Engineer: The starting design is an 86-residue minibinder against the aldehyde-activating protein from Penaeus.

The target sequence, possibly one domain of the protein, is: MSTNTFRTSRSDTLATVMEGNVAGSCLCKGVQYYVPDKPLQWFRCHCSMCRKAIGSEHCTFIAVNDTNLEYKSKKTLKEFQSSEHVVRAFCSTCGCSISMKYDSEVDLIWFNAATLDVDLPVVDPHQVYLKDRVPYLDIMSQAPSAIDQSMCADKDL

The binder starts as: GVTERQAEAIAEATFKRMARERGLDPGTPQARKAMANAKRAAMHKWRENVKAGHPVSRQEMEGISERYSLGYLNILEQLLAKAARQ

Predicted starting complex, target first:
């Protein structure tokens, strides 16, 4: 009966906080995906390719085993060969970035975590390509945030 | 930066170490397949960096290798768990 209060590995973190399957969709629901397996890992990418492909300062990706991947809808799914070895998928109707796949990574596909239908638990992802990080994120992370609890104005009625 | 042979050795050693930390035998056929997949992915990242003129340090190669070993060991554990339930 031993306790390990200092054990914090990325594998343990995912196993502890991600118990179910993976499901997600784009804004318009023209793309809907489902993986019955637990997520494998995640990371936050700051590289310029990901920033340009997503249109954001960074992107958090979650890895899943693609052998059981199902699309409940792929009506609007389009693919873009962004480099010799990388295919990215997006929604052609709403523009949402969905996934990326490296041809060197058998059985792995990476989904944009922002498209998950259930939010990830509070976890600290491994961050990669920090040298490409936009500088203004450093300044913003140090400033006290203003409290604004209002809702997004673009609500469904 | 590390050579191609050094990078391959680091990728293999990293996978084996992380497998043993989980109590998995890295010599089984399923583990060897997972190791080959992890090595392939890690070596791709090594080659892309070298092609771009960025030598890869030992510490950087260990980090790349740990990332891919994590993914493929998690796949291996999912496969073994499914087999045990059947």
């Amino acid at each position: 009966m031993s306790t390990n209060t200092f054990r914090t590995s990325r594998s343990d973190t995912l196993a502890t906080v991600m118990e179910g399957n993976v499901a997600g969709s784009c804004l318009c629901k023209g793309v809907q995906y489902y993986v019955p397996d637990k997520p494998l890992q995640w990371f936050r990418c700051h590289c310029s390719m990901c920033r340009k492909a997503i249109g954001s300062e960074h992107c958090t990706f979650i890895a899943v085993n693609d052998t059981n991947l199902e699309y409940k809808s792929k009506k609007t799914l389009k693919e873009f060969q962004s480099s010799e070895h990388v295919v990215r998928a997006f929604c052609s109707t709403c523009g949402c970035s969905i996934s990326m796949k490296y041809d060197s990574e058998v059985d792995l596909i990476w989904f944009n975590a922002a498209t998950l239908d259930v939010d990830l638990p509070v976890v600290d992802p491994h961050q990669v390509y920090l040298k490409d990080r936009v500088p203004y994120l450093d300044i913003m992370s140090q400033a006290p945030s203003a409290i604004d609890q209002s809702m997004c104005a673009d609500k469904d009625l | 930066g590390v050579t191609e042979r050094q990078a391959e050795a680091i990728a293999e050693a990293t996978f084996k170490r992380m497998a043993r930390e989980r109590g998995l035998d890295p010599g089984t056929p399923q583990a060897r397949k997972a190791m080959a997949n992890a090595k392939r992915a890690a070596m791709h990242k090594w080659r892309e960096n070298v092609k771009a003129g960025h030598p890869v340090s030992r510490q950087e190669m260990e980090g790349i290798s740990e990332r891919y070993s994590l993914g493929y060991l998690n796949i291996l554990e999912q496969l073994l768990a499914k087999a045990a339930r059947q």

How does it sit?

Analyst: Every structure and binding effect here is computed, not measured. The binder's third helix makes most of the contact. Its R67, N74 and Q78 hydrogen-bond with target Q41, L40 and K38, each through backbone atoms. Binder L70 rests against target S11 and Q41, binder I75 against target L40, and binder K82 forms a salt bridge with target D37. Binder Y68 and Y72 engage a target loop at E105 and V106. From the second helix, N37 meets target V106, and H44 meets target H85 and S104.

Engineer: What does E48M do? That glutamate in the second helix only grazes target H85.

Analyst: It ranks lower than the start, which remains the current lead. Methionine settles against target H85, while binder L70 trades target Q41 for T13. These contacts do not clearly explain the drop.

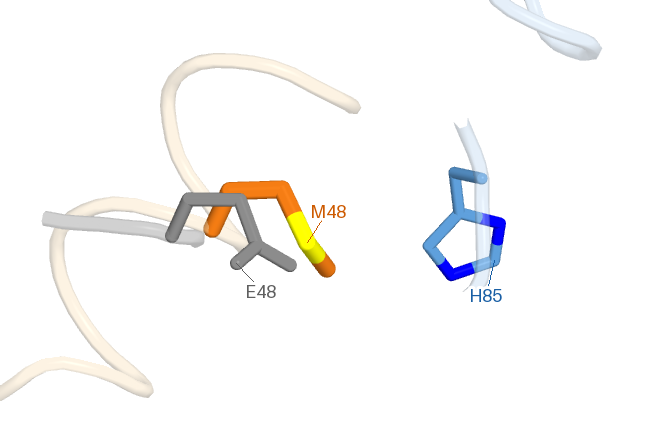
E48M beside target H85, with the old side chain gray, the new one orange and target residues blue. Here and below, any dashes link polar atoms that lie close in one sampled model; the description keeps to bonds found in a majority of the models.

Engineer: And G71Y, in the third helix? The glycine hardly reaches target L40 and Q41.

Analyst: The ranking is about the same, so the change is not kept. Tyrosine lies against target F43, L108 and W110, but binder R67 loses its backbone hydrogen bond to target Q41. Gain and loss may cancel.

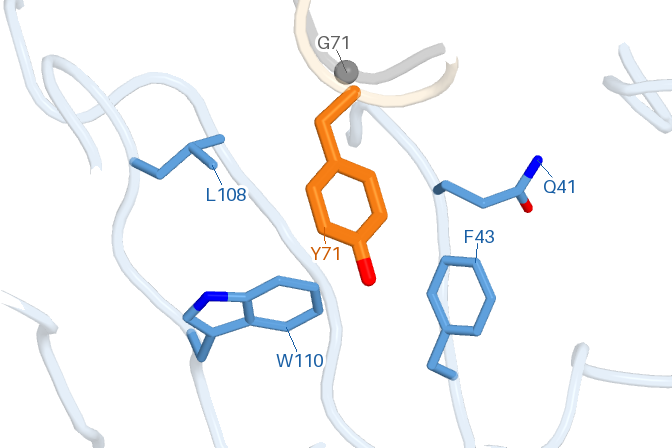
G71Y with target Q41, F43, L108 and W110.

Engineer: Binder Y72 hydrogen-bonds to the backbone of target V106 and leans on V106 and L108. What about Y72K?

Analyst: It is predicted to weaken binding greatly, and no reliable pose emerges. A flexible, charged lysine is probably a poor substitute for a ring covering those nonpolar side chains.

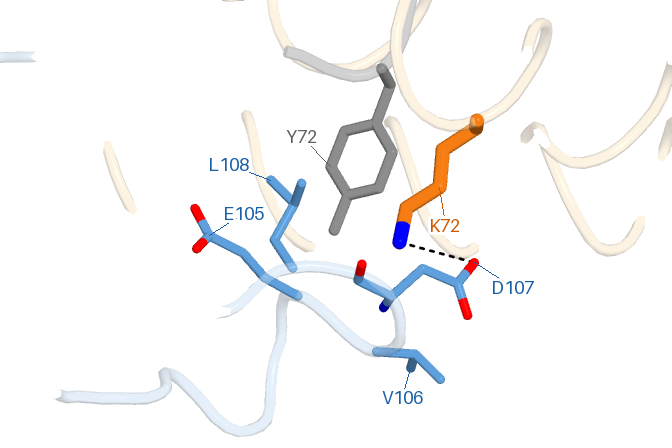
Y72K with target E105, V106, D107 and L108.

Engineer: How does A41L/R67K fare? Binder A41 just brushes target S104 and E105, and R67 has the backbone hydrogen bond to target Q41.

Analyst: This variant ranks far lower and cannot be placed with confidence. Leucine might crowd the target loop, or lysine might suit position 67 poorly, but their effects cannot be separated.

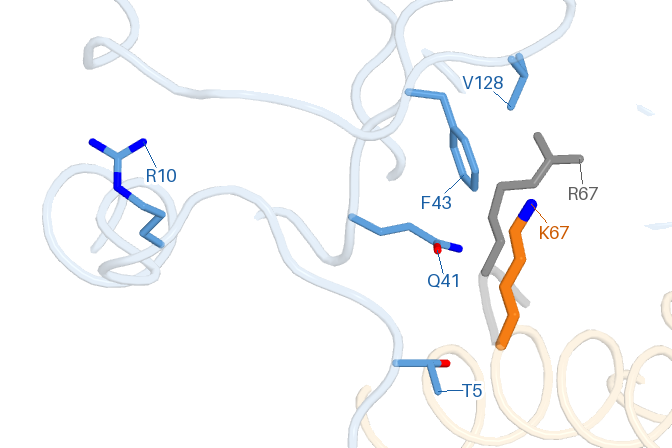
R67K with target T5, R10, Q41, F43 and V128.

Engineer: What happens with K82A, at the lysine paired with target D37?

Analyst: It is expected to be a much weaker binder, with no dependable pose. Alanine cannot form a salt bridge, so the charge pair may help position this end of the helix.

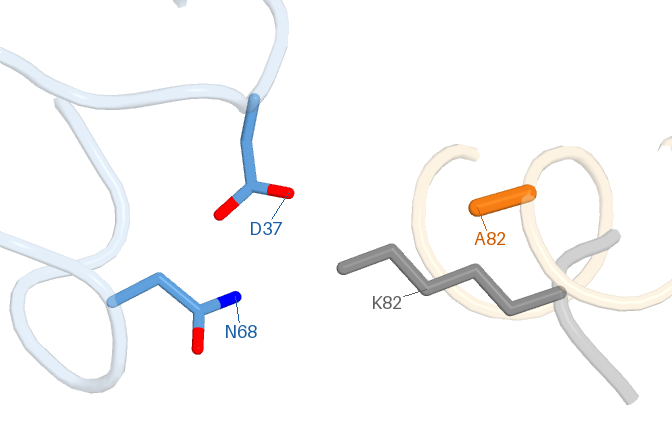
K82A laid onto the earlier design's pose, with target D37 and N68.

Engineer: And Y72E, at the tyrosine lying on target V106 and L108?

Analyst: That is expected to reduce affinity sharply, and the binder's placement is uncertain. Glutamate removes the ring and brings negative charge near target E105 and D107. Since lysine also fares badly, losing the tyrosine probably matters more than the sign of the charge.

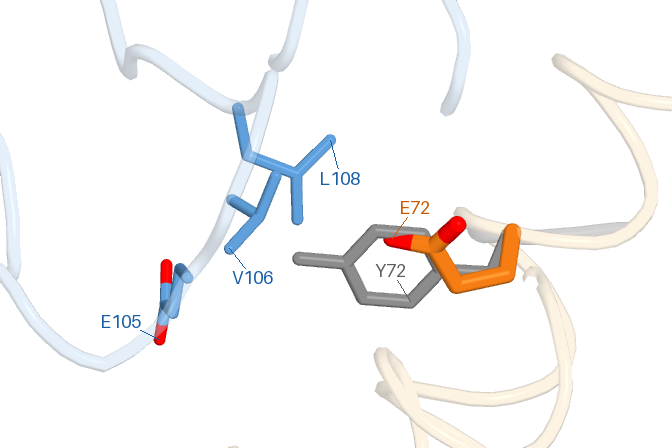
Y72E laid onto the earlier design's pose, with target E105, V106 and L108.

Engineer: In the second helix, R40 makes only glancing contact with target S104 and V106. What does R40Q give?

Analyst: Predicted binding is essentially unchanged, and the start is still the current lead. Glutamine hydrogen-bonds to the backbone of target S104, but such a bond may only repay the cost of displacing water.

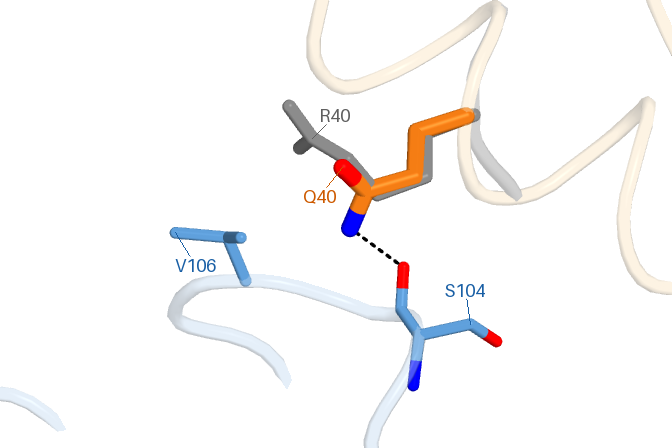
R40Q with target S104 and V106.

Engineer: What about R67F? The arginine's contact is its backbone hydrogen bond to target Q41.

Analyst: It is predicted to strengthen binding, and this variant becomes the current lead. The backbone bond survives, and the ring nestles against target Q41, F43, W110 and H126. That largely aromatic patch likely suits a flat, nonpolar side chain better than a charged one.

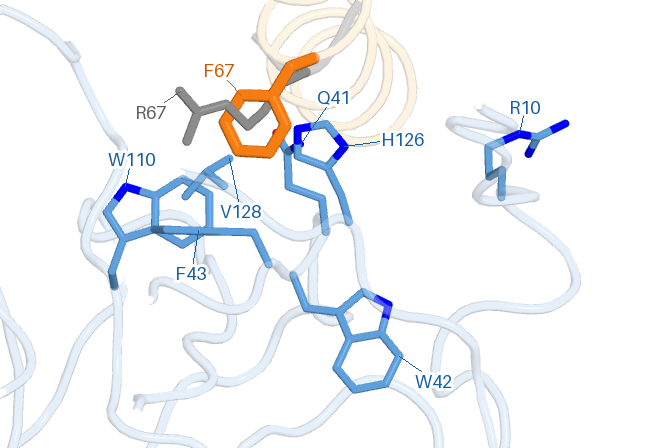
R67F with target residues including Q41, F43, W110 and H126.

Engineer: On that background, what does I75L do? The isoleucine sits against target L40.

Analyst: It ranks higher, making R67F/I75L the current lead. Leucine keeps target L40 and also reaches N65, while binder Q78 now touches L40 too. Moving the side chain's branch farther from the backbone may improve the fit, and leucine is generally more comfortable in a helix.

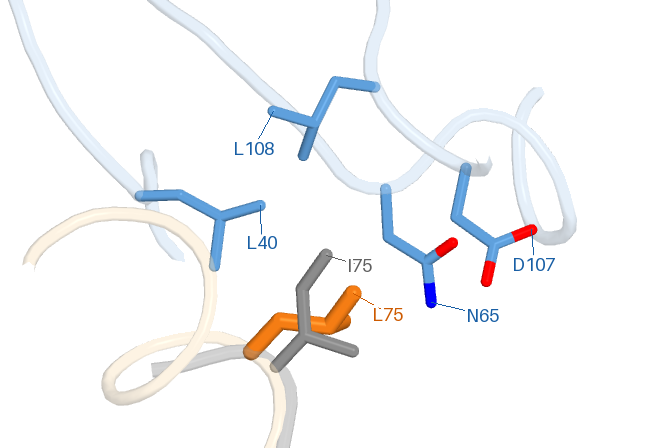
I75L with target L40, N65, D107 and L108.

Engineer: How does Y72K behave in this lead, where the tyrosine still contacts target V106 and L108?

Analyst: It is predicted to diminish binding severely. Lysine forms a salt bridge with target E105 and the pose shifts. Binder K45 gains a hydrogen bond to target Y129, among other new contacts, but binder Y68 loses its bond to E105 and binder Q78 its packing against target L40. The new polar contacts apparently cannot replace the tyrosine's fit.

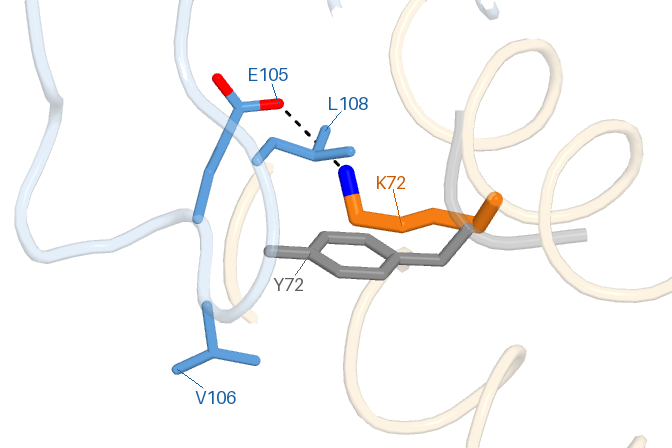
Y72K with target E105, V106 and L108.

Engineer: Binder N74 touches target L40 and hydrogen-bonds to its backbone. What about N74I?

Analyst: The variant is expected to be a weaker binder than the current lead. Isoleucine contacts target A15 and L40, and the binder shifts, pairing its E66 with target R7 while its Q78 comes off L40. A nonpolar side chain cannot make asparagine's hydrogen bond, which probably helps align the helix with the target strand.

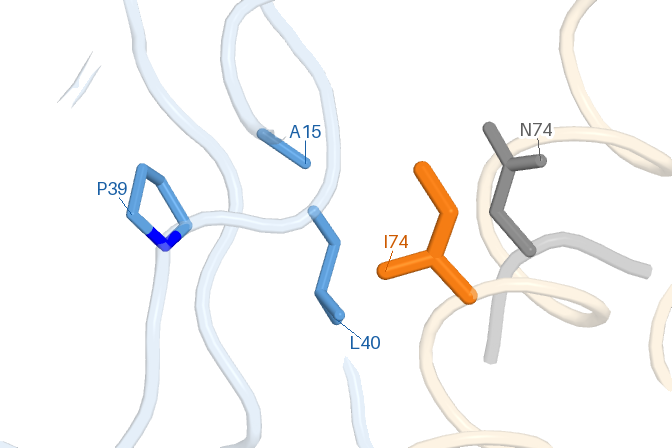
N74I with target A15, P39 and L40.

Engineer: And R40H/K82R? In the current lead, R40 rests on target V106 and K82 pairs with target D37.

Analyst: The pair ranks about level, so neither change is carried forward. The pose shifts, histidine meets target S104, and arginine keeps the salt bridge to D37. That fits with either positive residue serving at 82, though this variant does not isolate it.

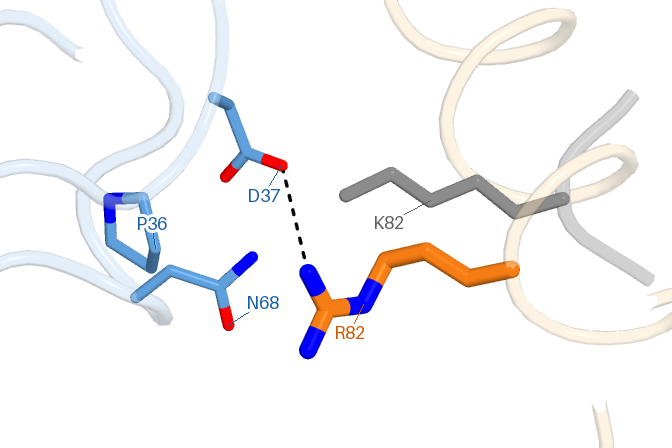
K82R with target P36, D37 and N68.

Engineer: What does Y72I do, in place of the ring on target V106 and L108?

Analyst: It ranks far below the current lead. In a shifted pose, isoleucine retains target L108 but loses both the packing and the hydrogen bond with V106. Nonpolar character alone seems insufficient without tyrosine's reach and hydroxyl.

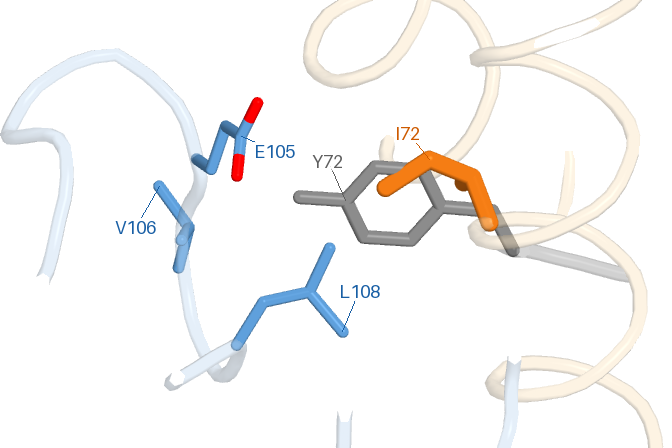
Y72I with target E105, V106 and L108.

Engineer: How about A41N/Y72W? The alanine skims target S104 and E105, and the tyrosine holds target V106 and L108.

Analyst: Together they are expected to reduce affinity greatly, leaving no trustworthy pose. Tryptophan is bulkier and lacks the hydroxyl, so it may fit the loop poorly, but the asparagine could also be responsible.

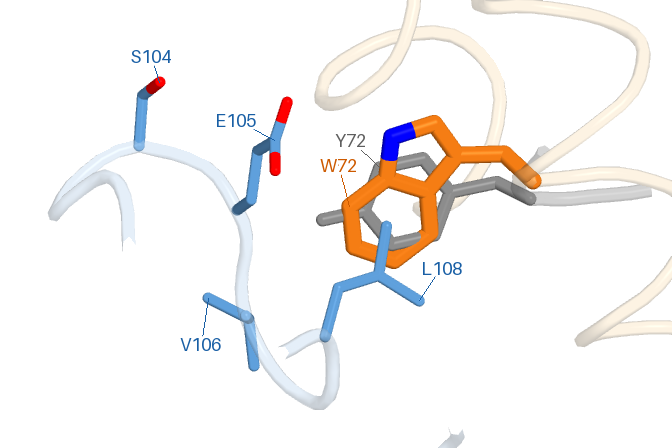
Y72W with target S104, E105, V106 and L108.

Engineer: What comes of F67L/N74M? Binder F67 covers target Q41, F43, W110 and H126, and binder N74 bonds to the backbone of target L40.

Analyst: The combination is predicted to weaken binding by a wide margin. Leucine keeps target Q41 and F43 but misses W110 and H126, while methionine touches target A15 and L40 without the hydrogen bond. The pose shifts, and binder N37 leaves target V106. Both changes plausibly contribute, in unknown shares.

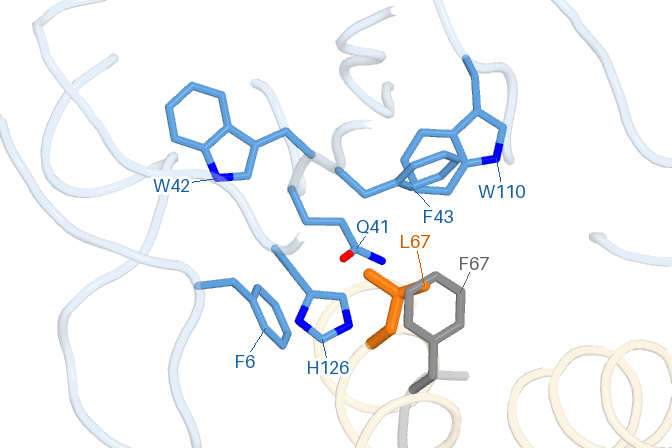
F67L with target F6, Q41, W42, F43, W110 and H126.

Engineer: And G71T/L79R? The glycine scarcely contacts target L40 and Q41, and the leucine only brushes target N65.

Analyst: This variant is predicted to boost binding and becomes the current lead. Threonine hydrogen-bonds to target Q41 and fits against Q41 and L108, while arginine forms a salt bridge with target D107. Binder L70 loses its contact with Q41. Filling the space at 71, adding the charge pair, or both could explain the gain.

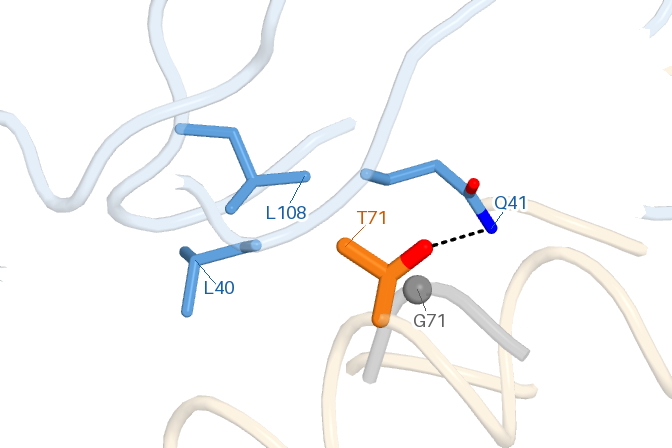
G71T with target L40, Q41 and L108.

Engineer: Which design is best overall?

Analyst: R67F/G71T/I75L/L79R ranks far higher than the start, and its interface is predicted with confidence.

Its sequence is: GVTERQAEAIAEATFKRMARERGLDPGTPQARKAMANAKRAAMHKWRENVKAGHPVSRQEMEGISEFYSLTYLNLLEQRLAKAARQ

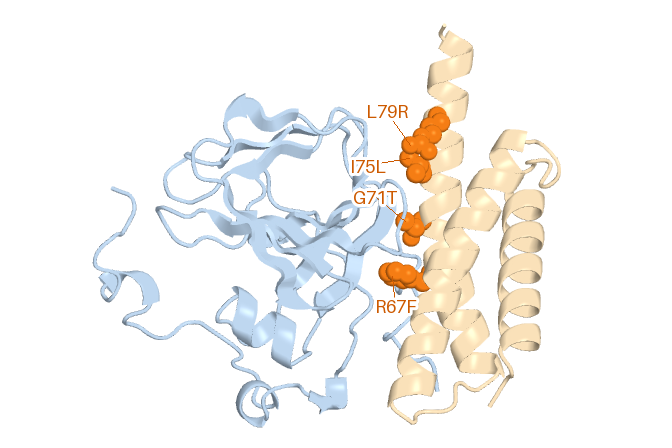
The whole final complex, with the target pale blue, the binder pale orange and side chains that differ from the start as orange spheres.

Engineer: So what does this target want from a binder?

Analyst: The predictions favor a helix spanning the target's strand at L40 and Q41 and its loop around V106, supported by binder N37, R40 and H44 from the neighboring helix. They favor tyrosine at binder position 72 for packing and a bond to the loop backbone, phenylalanine at 67 for the aromatic patch, and leucine at 75 against target L40 and N65.

Among polar contacts, they favor asparagine at 74, with binder Y68 and Q78 also supplying hydrogen bonds. Threonine at 71 and arginine at 79 are favored as a pair. A positive residue at 82 looks worth keeping, although its salt bridge with target D37 is not among the final design's modelled contacts.

The predictions argue against replacing binder Y72, putting nonpolar residues at 74, alanine at 82 or methionine at 48, and against the A41L/R67K pair. They also caution against judging a change by its added contacts, especially when it costs an existing hydrogen bond.